The starting design was a 123-residue nanobody set against the edge of a β-strand in a biotin/lipoyl-binding protein from Phytoplasma. Nothing was measured in the laboratory: all structures and binding effects described here were computational predictions.

Target sequence: MYELKFADIGEGINEGTVLTWNCKVGDKVKEGDVLVIVETDKLQADITAPKTGTITKIGYQEGENVNVGDVLAVIEEE

Starting nanobody: DVQLVESGGGLVQPGGSLRLSCAASGRTSGLIAMGWFRQAPGKEREFIGAIEVAEGFTYYALSEYGRFTISRDNSKNTLYLQMNSLRPEDTAVYYCAASDGPYYVAVDKYDYWGQGTLVTVSS

Backbone model:
Amino acid sequence: MYELKFADIGEGINEGTVLTWNCKVGDKVKEGDVLVIVETDKLQADITAPKTGTITKIGYQEGENVNVGDVLAVIEEE
Amino acid sequence: DVQLVESGGGLVQPGGSLRLSCAASGRTSGLIAMGWFRQAPGKEREFIGAIEVAEGFTYYALSEYGRFTISRDNSKNTLYLQMNSLRPEDTAVYYCAASDGPYYVAVDKYDYWGQGTLVTVSS
Repeated sequence: MYELKFADIGEGINEGTVLTWNCKVGDKVKEGDVLVIVETDKLQADITAPKTGTITKIGYQEGENVNVGDVLAVIEEE
Repeated sequence: DVQLVESGGGLVQPGGSLRLSCAASGRTSGLIAMGWFRQAPGKEREFIGAIEVAEGFTYYALSEYGRFTISRDNSKNTLYLQMNSLRPEDTAVYYCAASDGPYYVAVDKYDYWGQGTLVTVSS
């Protein structure tokens, strides 16, 4: 089980907005696939799958705010 | 010590595309972040985007929204910048940078720098 979190990237950035999900619960994803795009006031973060596996949970919808440390998705590794 | 060598710069027409490469060599096992910056004449060095080495998350300056893509070939220790829909305003020297820490945006946090490769966008 891998928890995909919105990481602390410094620069005073504490939150972002989920712009786009490129996957849904049940999808199989490969390492390197862009899963979710989060926009902050300074940056856009393209958050990729760190491991090949299956998406078992998505914690936020497009348009919602996320805070640093929040779990965006859960991946069950193959 | 880490050495970075950029390549792939050149003259390109507006609307065109260009792929830059940055080969990293030396003691690269401690690197946490690699990034691309650029500097136009008379301007400060500007953040374009970065990649976190271990997990592959990429971060982009908002001004480059959707036009640039960063990727890395782990087997070759090579960072790439794919630039599409190029404009004359993109003319600059492009720099690859690397850091031993989780620092992605701030120029003064990057410890290793390449010499730069010139990109000119002009008809």

Residues are numbered sequentially along each chain, not by an antibody scheme. The binder's T58 and Y60 paired backbone to backbone with the target's D46 and Q44, while its E55 and G56 hydrogen-bonded to target T48. Beside this pairing, binder F57 lay against target L4 and I47, and binder Y59 against target I9, L43 and A45. Framework residue L62 covered the target's turn from E39 to Q44, and in CDR3, Y104 and V105 met target I9 and E11, respectively. Each trial altered the best design so far, called the current lead.

## Trial 1: F57I+Y104R+A106K

Carrying F57I+Y104R+A106K, the modelled complex appeared less stable than the starting one. Binder F57 and Y104 had rested on aliphatic side chains of the target, whereas A106 only grazed target E11. The variant could not be placed reliably, so its contacts were unknown. Removing aromatic rings from a hydrophobic surface was a plausible cost, but no single substitution could be blamed.

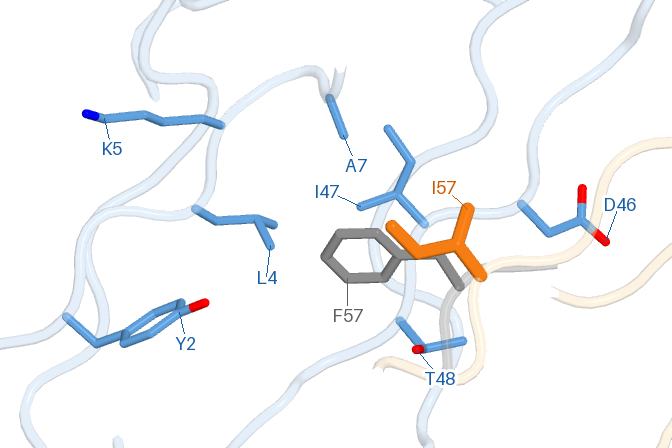
F57I near target L4, I47 and T48, with the old side chain gray, the new one orange and target residues blue. Only one of the repeated predictions is pictured each time, with dashes for its possible hydrogen bonds; a bond that most other predictions lack is treated as absent in the text.

## Trial 2: V105L

For the V105L variant, the predicted strength of binding grew. Valine at this CDR3 position had contacted only target E11; leucine kept that contact and extended to target K42 and L43. Binder F57 also gained contact with target T48. The longer side chain probably buried more nonpolar surface, including the hydrocarbon stem of the lysine. This variant became the current lead.

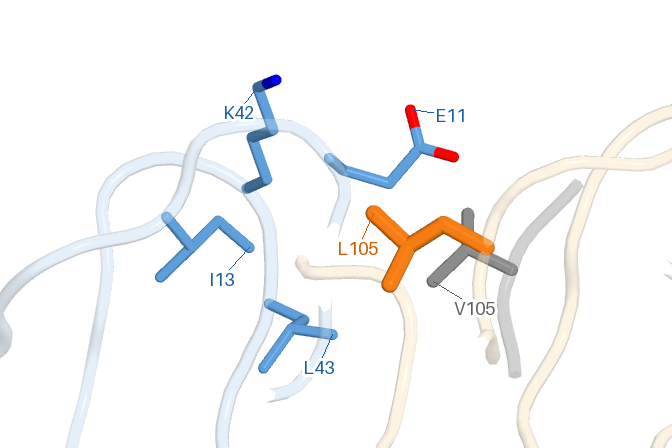
V105L beside target E11, I13, K42 and L43.

## Trial 3: P102T

When P102T was introduced into the current lead, computed binding held steady. The CDR3 proline had brushed target I9, and threonine made similarly faint contact with I9 and G10. The neighbouring binder residue Y103 settled against target G10, to no evident benefit. The loop apparently did not depend on proline's rigidity, but the substitution was not retained.

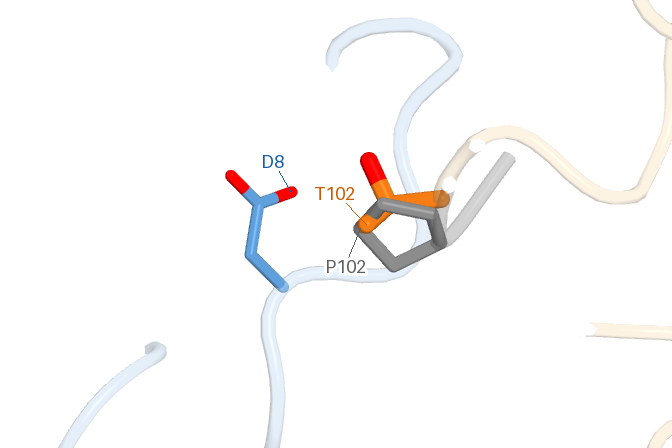
P102T shown with target D8.

## Trial 4: Y59N+Y103R

In the Y59N+Y103R variant, the predicted interaction was greatly weakened, and no dependable binding geometry emerged. In CDR2, Y59 had covered the target's I9, L43 and A45, a patch poorly suited to a short polar amide. In CDR3, Y103 had made no lasting contact. Suspicion therefore fell on position 59, although this trial could not separate the two changes.

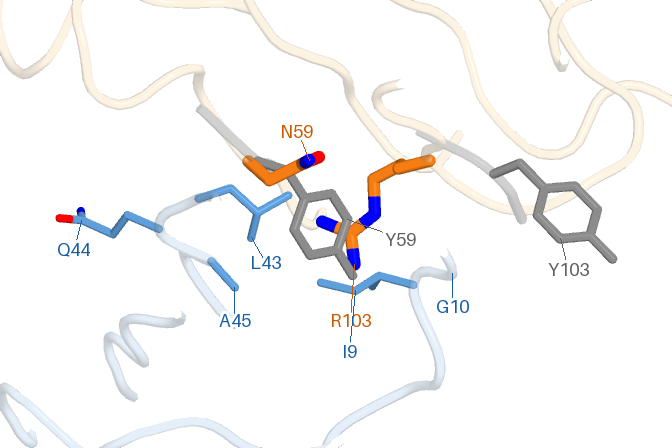
Y59N+Y103R laid onto the earlier design's pose, near target I9, G10, L43 and A45.

## Trial 5: Y59G

The Y59G variant was predicted to bind the target far worse, and it could not be positioned with confidence. With only one residue changed, the loss could be assigned to position 59. Glycine presumably left the target's I9, L43 and A45 uncovered, and its flexibility may also have loosened the binder strand that paired with the target.

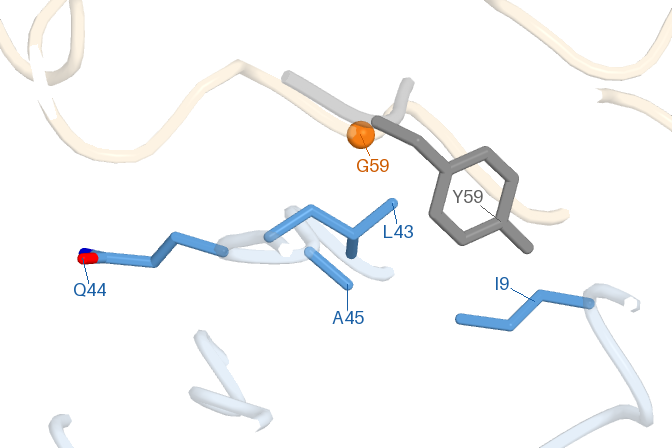
Y59G facing target I9, L43, Q44 and A45.

## Trial 6: T58L

Carrying T58L, the modelled complex appeared far more stable than the current lead. This CDR2 position kept its backbone hydrogen bond with target D46, and the leucine now also rested against that residue. Binder G56 regained the backbone hydrogen bond to target T48 seen at the start. Leucine may have shielded and steadied the strand pairing, though the visible changes were modest for so large a gain. The substitution was carried forward.

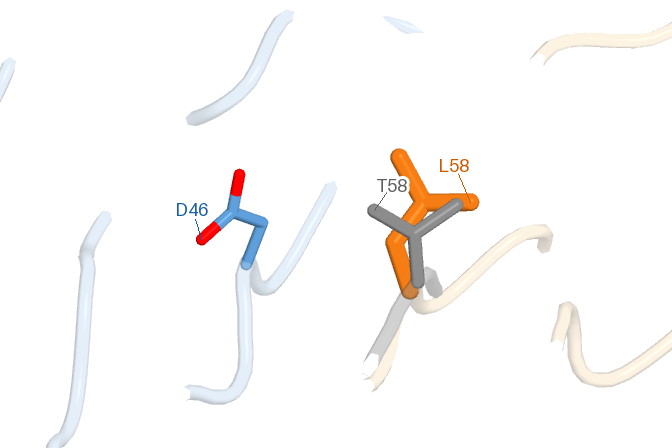
T58L next to target D46.

## Trial 7: L58T+L105Y

For the L58T+L105Y variant, the expected strength of binding shrank sharply. Tyrosine at binder position 105 kept leucine's contacts with target E11 and L43 and hydrogen-bonded to target K42. The restored threonine bonded to the backbone of target D46 but lacked leucine's packing there. Undoing the previous gain could account for the decline, leaving the tyrosine's own effect uncertain. Additional hydrogen bonds did not rescue the variant.

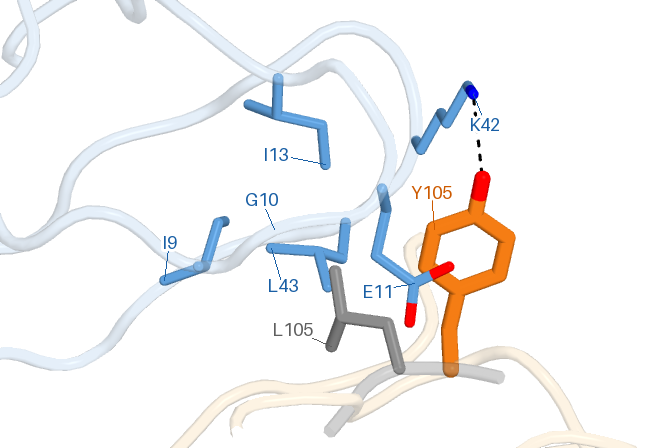
L105Y among target E11, I13, K42 and L43.

## Trial 8: G56Y+Y103H

When G56Y+Y103H was introduced, predicted binding declined steeply. The backbone hydrogen bond from binder G56 to target T48 gave way to a glancing contact, and binder E55 lost its contact with target P50. In CDR3, histidine merely grazed target E11, where tyrosine had lacked a steady partner. A bulky ring probably disturbed the CDR2 turn, although a cost from the histidine could not be excluded.

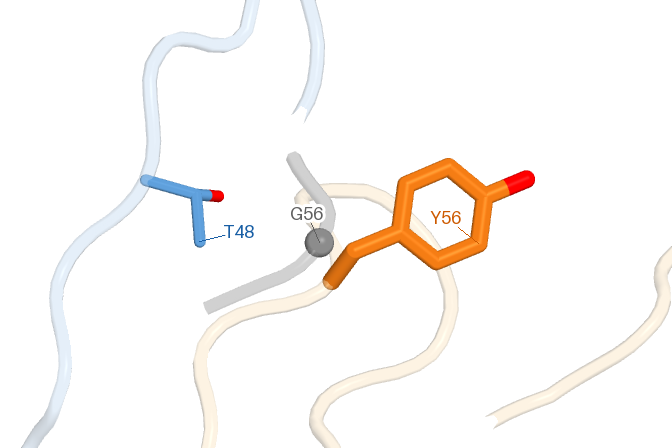
G56Y beside target T48.

## Trial 9: Y103D+Y104I

In the Y103D+Y104I variant, the modelled interaction was strengthened. Binder Y104 had lain against target I9 alone, whereas isoleucine reached both I9 and L43. The new aspartate lightly touched the target loop from I9 to E11. A branched aliphatic side chain may have fitted the hydrophobic patch better, but neither substitution was tested alone. Both entered the current lead.

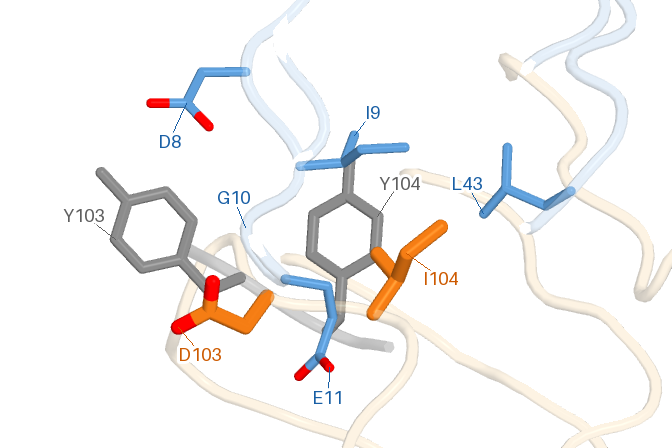
Y103D+Y104I near target I9, G10, E11 and L43.

## Trial 10: E55N

The E55N variant was expected to bind about as well as the current lead. The CDR2 glutamate had hydrogen-bonded to target Y2 and lain against Y2 and P50. Asparagine gave up Y2, kept P50 and made a backbone hydrogen bond to target T48. The exchange seemed even, suggesting that a negative charge was dispensable here. Glutamate stayed in place.

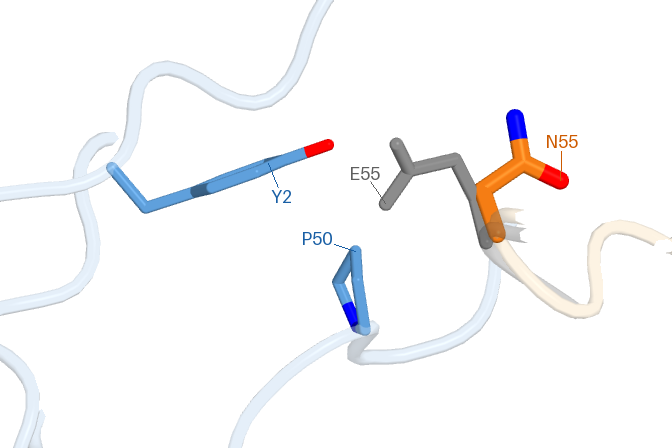
E55N with target Y2 and P50.

## Trial 11: I104G+L105R

Carrying I104G+L105R, the computed complex appeared far less stable. Glycine abandoned the contacts of binder I104 with target I9 and L43. Arginine still reached target K42 and L43, but brought its positive charge close to that of the lysine. Lost hydrophobic packing and charge repulsion probably both contributed, and a new contact between framework F47 and target L43 did not compensate.

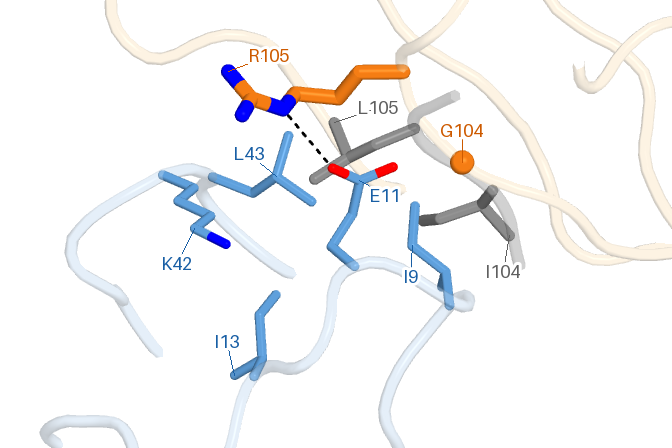
I104G+L105R near target I9, E11, K42 and L43.

## Trial 12: E55D+L58I+Y59M

For the E55D+L58I+Y59M variant, predicted binding strength shrank greatly. The shorter aspartate lost the hydrogen bond to target Y2, although isoleucine preserved the pairing with target D46 and methionine met the same target residues as tyrosine. Elsewhere, binder F57 shifted from target L4 to F6 and A7, binder I104 left target I9, and binder K76 lost a salt bridge with target E31. Together, these seemingly mild changes appeared to unsettle the wider interface.

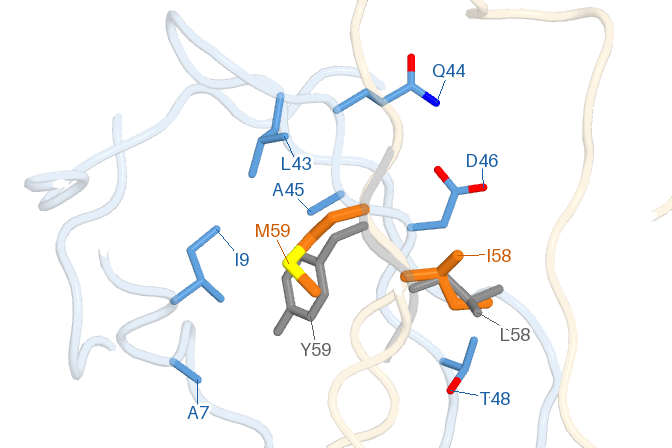
L58I+Y59M facing target I9, L43, A45, D46 and T48.

## Trial 13: E52L+A54E+P102T

When E52L+A54E+P102T was introduced, modelled binding improved. Threonine hydrogen-bonded to the backbone of target D8, which proline had only skimmed. In CDR2, L52 lightly touched target A7 and I9, where glutamate had made no steady contact, and position 54 remained uninvolved. Binder F57 gained target A7 and P50, and binder D103 gained target G10, while the binder's E55 and L105 lost their links to target Y2 and E11.

Because P102T alone had been neutral in an earlier lead, any benefit from it probably depended on its new surroundings. All three substitutions were carried forward.

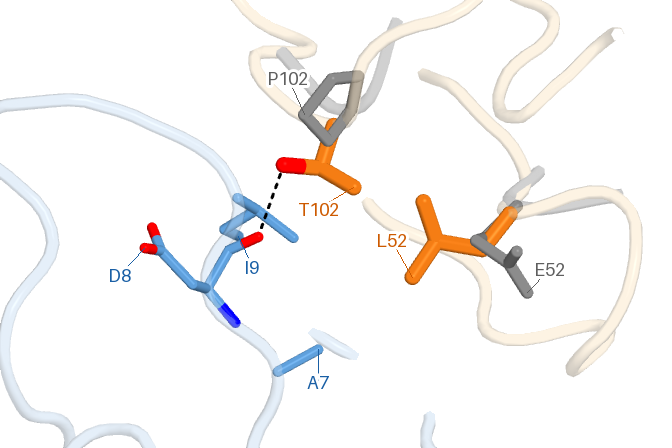
E52L+P102T beside target A7, D8 and I9.

## Trial 14: G56L

In the G56L variant, the predicted interaction was weakened. Leucine retained the backbone hydrogen bond to target T48 and added contact with target E31. However, the binder's F57, D103 and L105 lost contact with the target's P50, G10 and I13, respectively. Taken with trial 8, this suggested that the CDR2 turn sat best with glycine, which can adopt backbone angles that are costly for other residues.

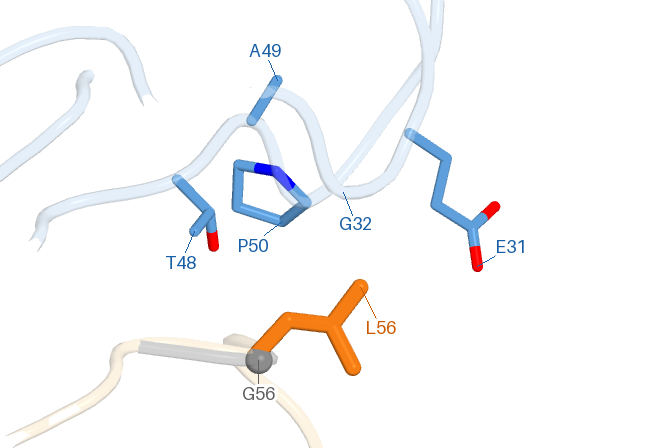
G56L near target E31, T48 and P50.

## Trial 15: E55N+D108G+K109A

The E55N+D108G+K109A variant was computed to bind worse. Asparagine engaged target T48 and P50, which glutamate by now only brushed, and binder positions 108 and 109 had no steady target contact before or after. Yet binder T102 lost its bond to target D8, and binder D103 and F57 parted from target G10 and P50. Since E55N had earlier been neutral, an indirect effect of the other changes on the shape of CDR3 was plausible but unproven.

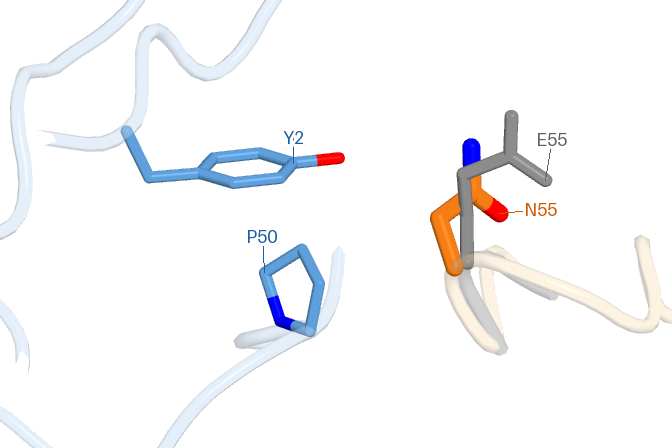
E55N shown against target Y2 and P50.

## Trial 16: D103R

Carrying D103R, the modelled complex appeared less stable than the current lead. Aspartate had rested on target G10; arginine lay against target E11 instead, with no salt bridge evident despite their opposite charges. Binder T102 and I104 lost hydrogen bonds to the backbone of target D8 and I9, and binder L105 moved from target I13 to E11. The long side chain may have drawn CDR3 out of alignment with the target loop.

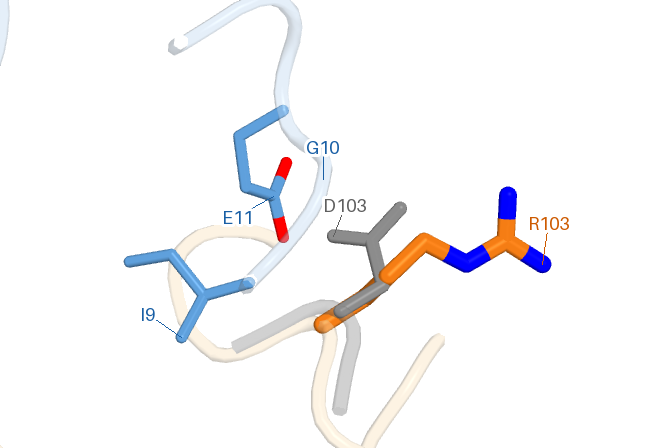
D103R beside target I9, G10 and E11.

## The resulting design

The best design was that of trial 13. It combined E52L+A54E+T58L+P102T+Y103D+Y104I+V105L, had a confidently modelled interface and was predicted to bind far better than the start.

Final nanobody: DVQLVESGGGLVQPGGSLRLSCAASGRTSGLIAMGWFRQAPGKEREFIGAILVEEGFLYYALSEYGRFTISRDNSKNTLYLQMNSLRPEDTAVYYCAASDGTDILAVDKYDYWGQGTLVTVSS

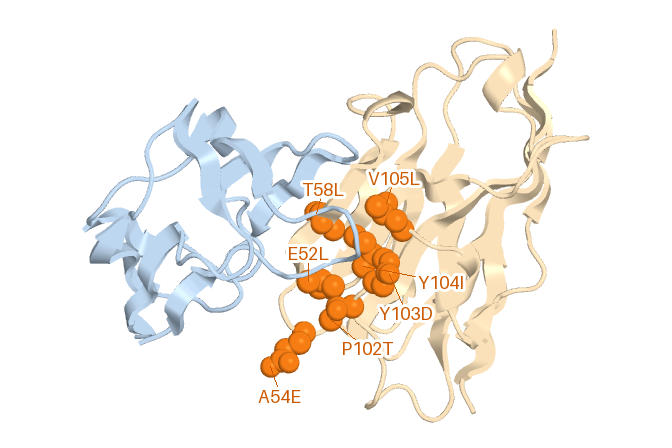
The final complex, with the target pale blue, the binder pale orange and side chains that differ from the start as orange spheres.

The predictions favored a binder whose positions 58 and 60 paired with the target backbone at D46 and Q44, with nonpolar side chains around that pairing. Leucine served much better than threonine at 58, and tyrosine at 59 covered the target's I9, L43 and A45. Binder F57, Y60 and L62 flanked this core, and binder K76 formed a salt bridge with target E31, although none of these was varied alone.

In CDR3, the favored arrangement placed aliphatic I104 on target I9 and L105 on target I13, K42 and L43, with the small polar T102 and D103 following the target loop from D8 to G10. Binder position 55 accepted glutamate or asparagine when changed alone.

The predictions disfavored bulk at binder position 56, loss of the side chain at 59 and arginine at 103. With less certainty, they also argued against glycine at 104 and a positive charge at 105, beside target K42. A new contact or a seemingly complementary charge was of little use when it came at the expense of packing and backbone hydrogen bonds elsewhere.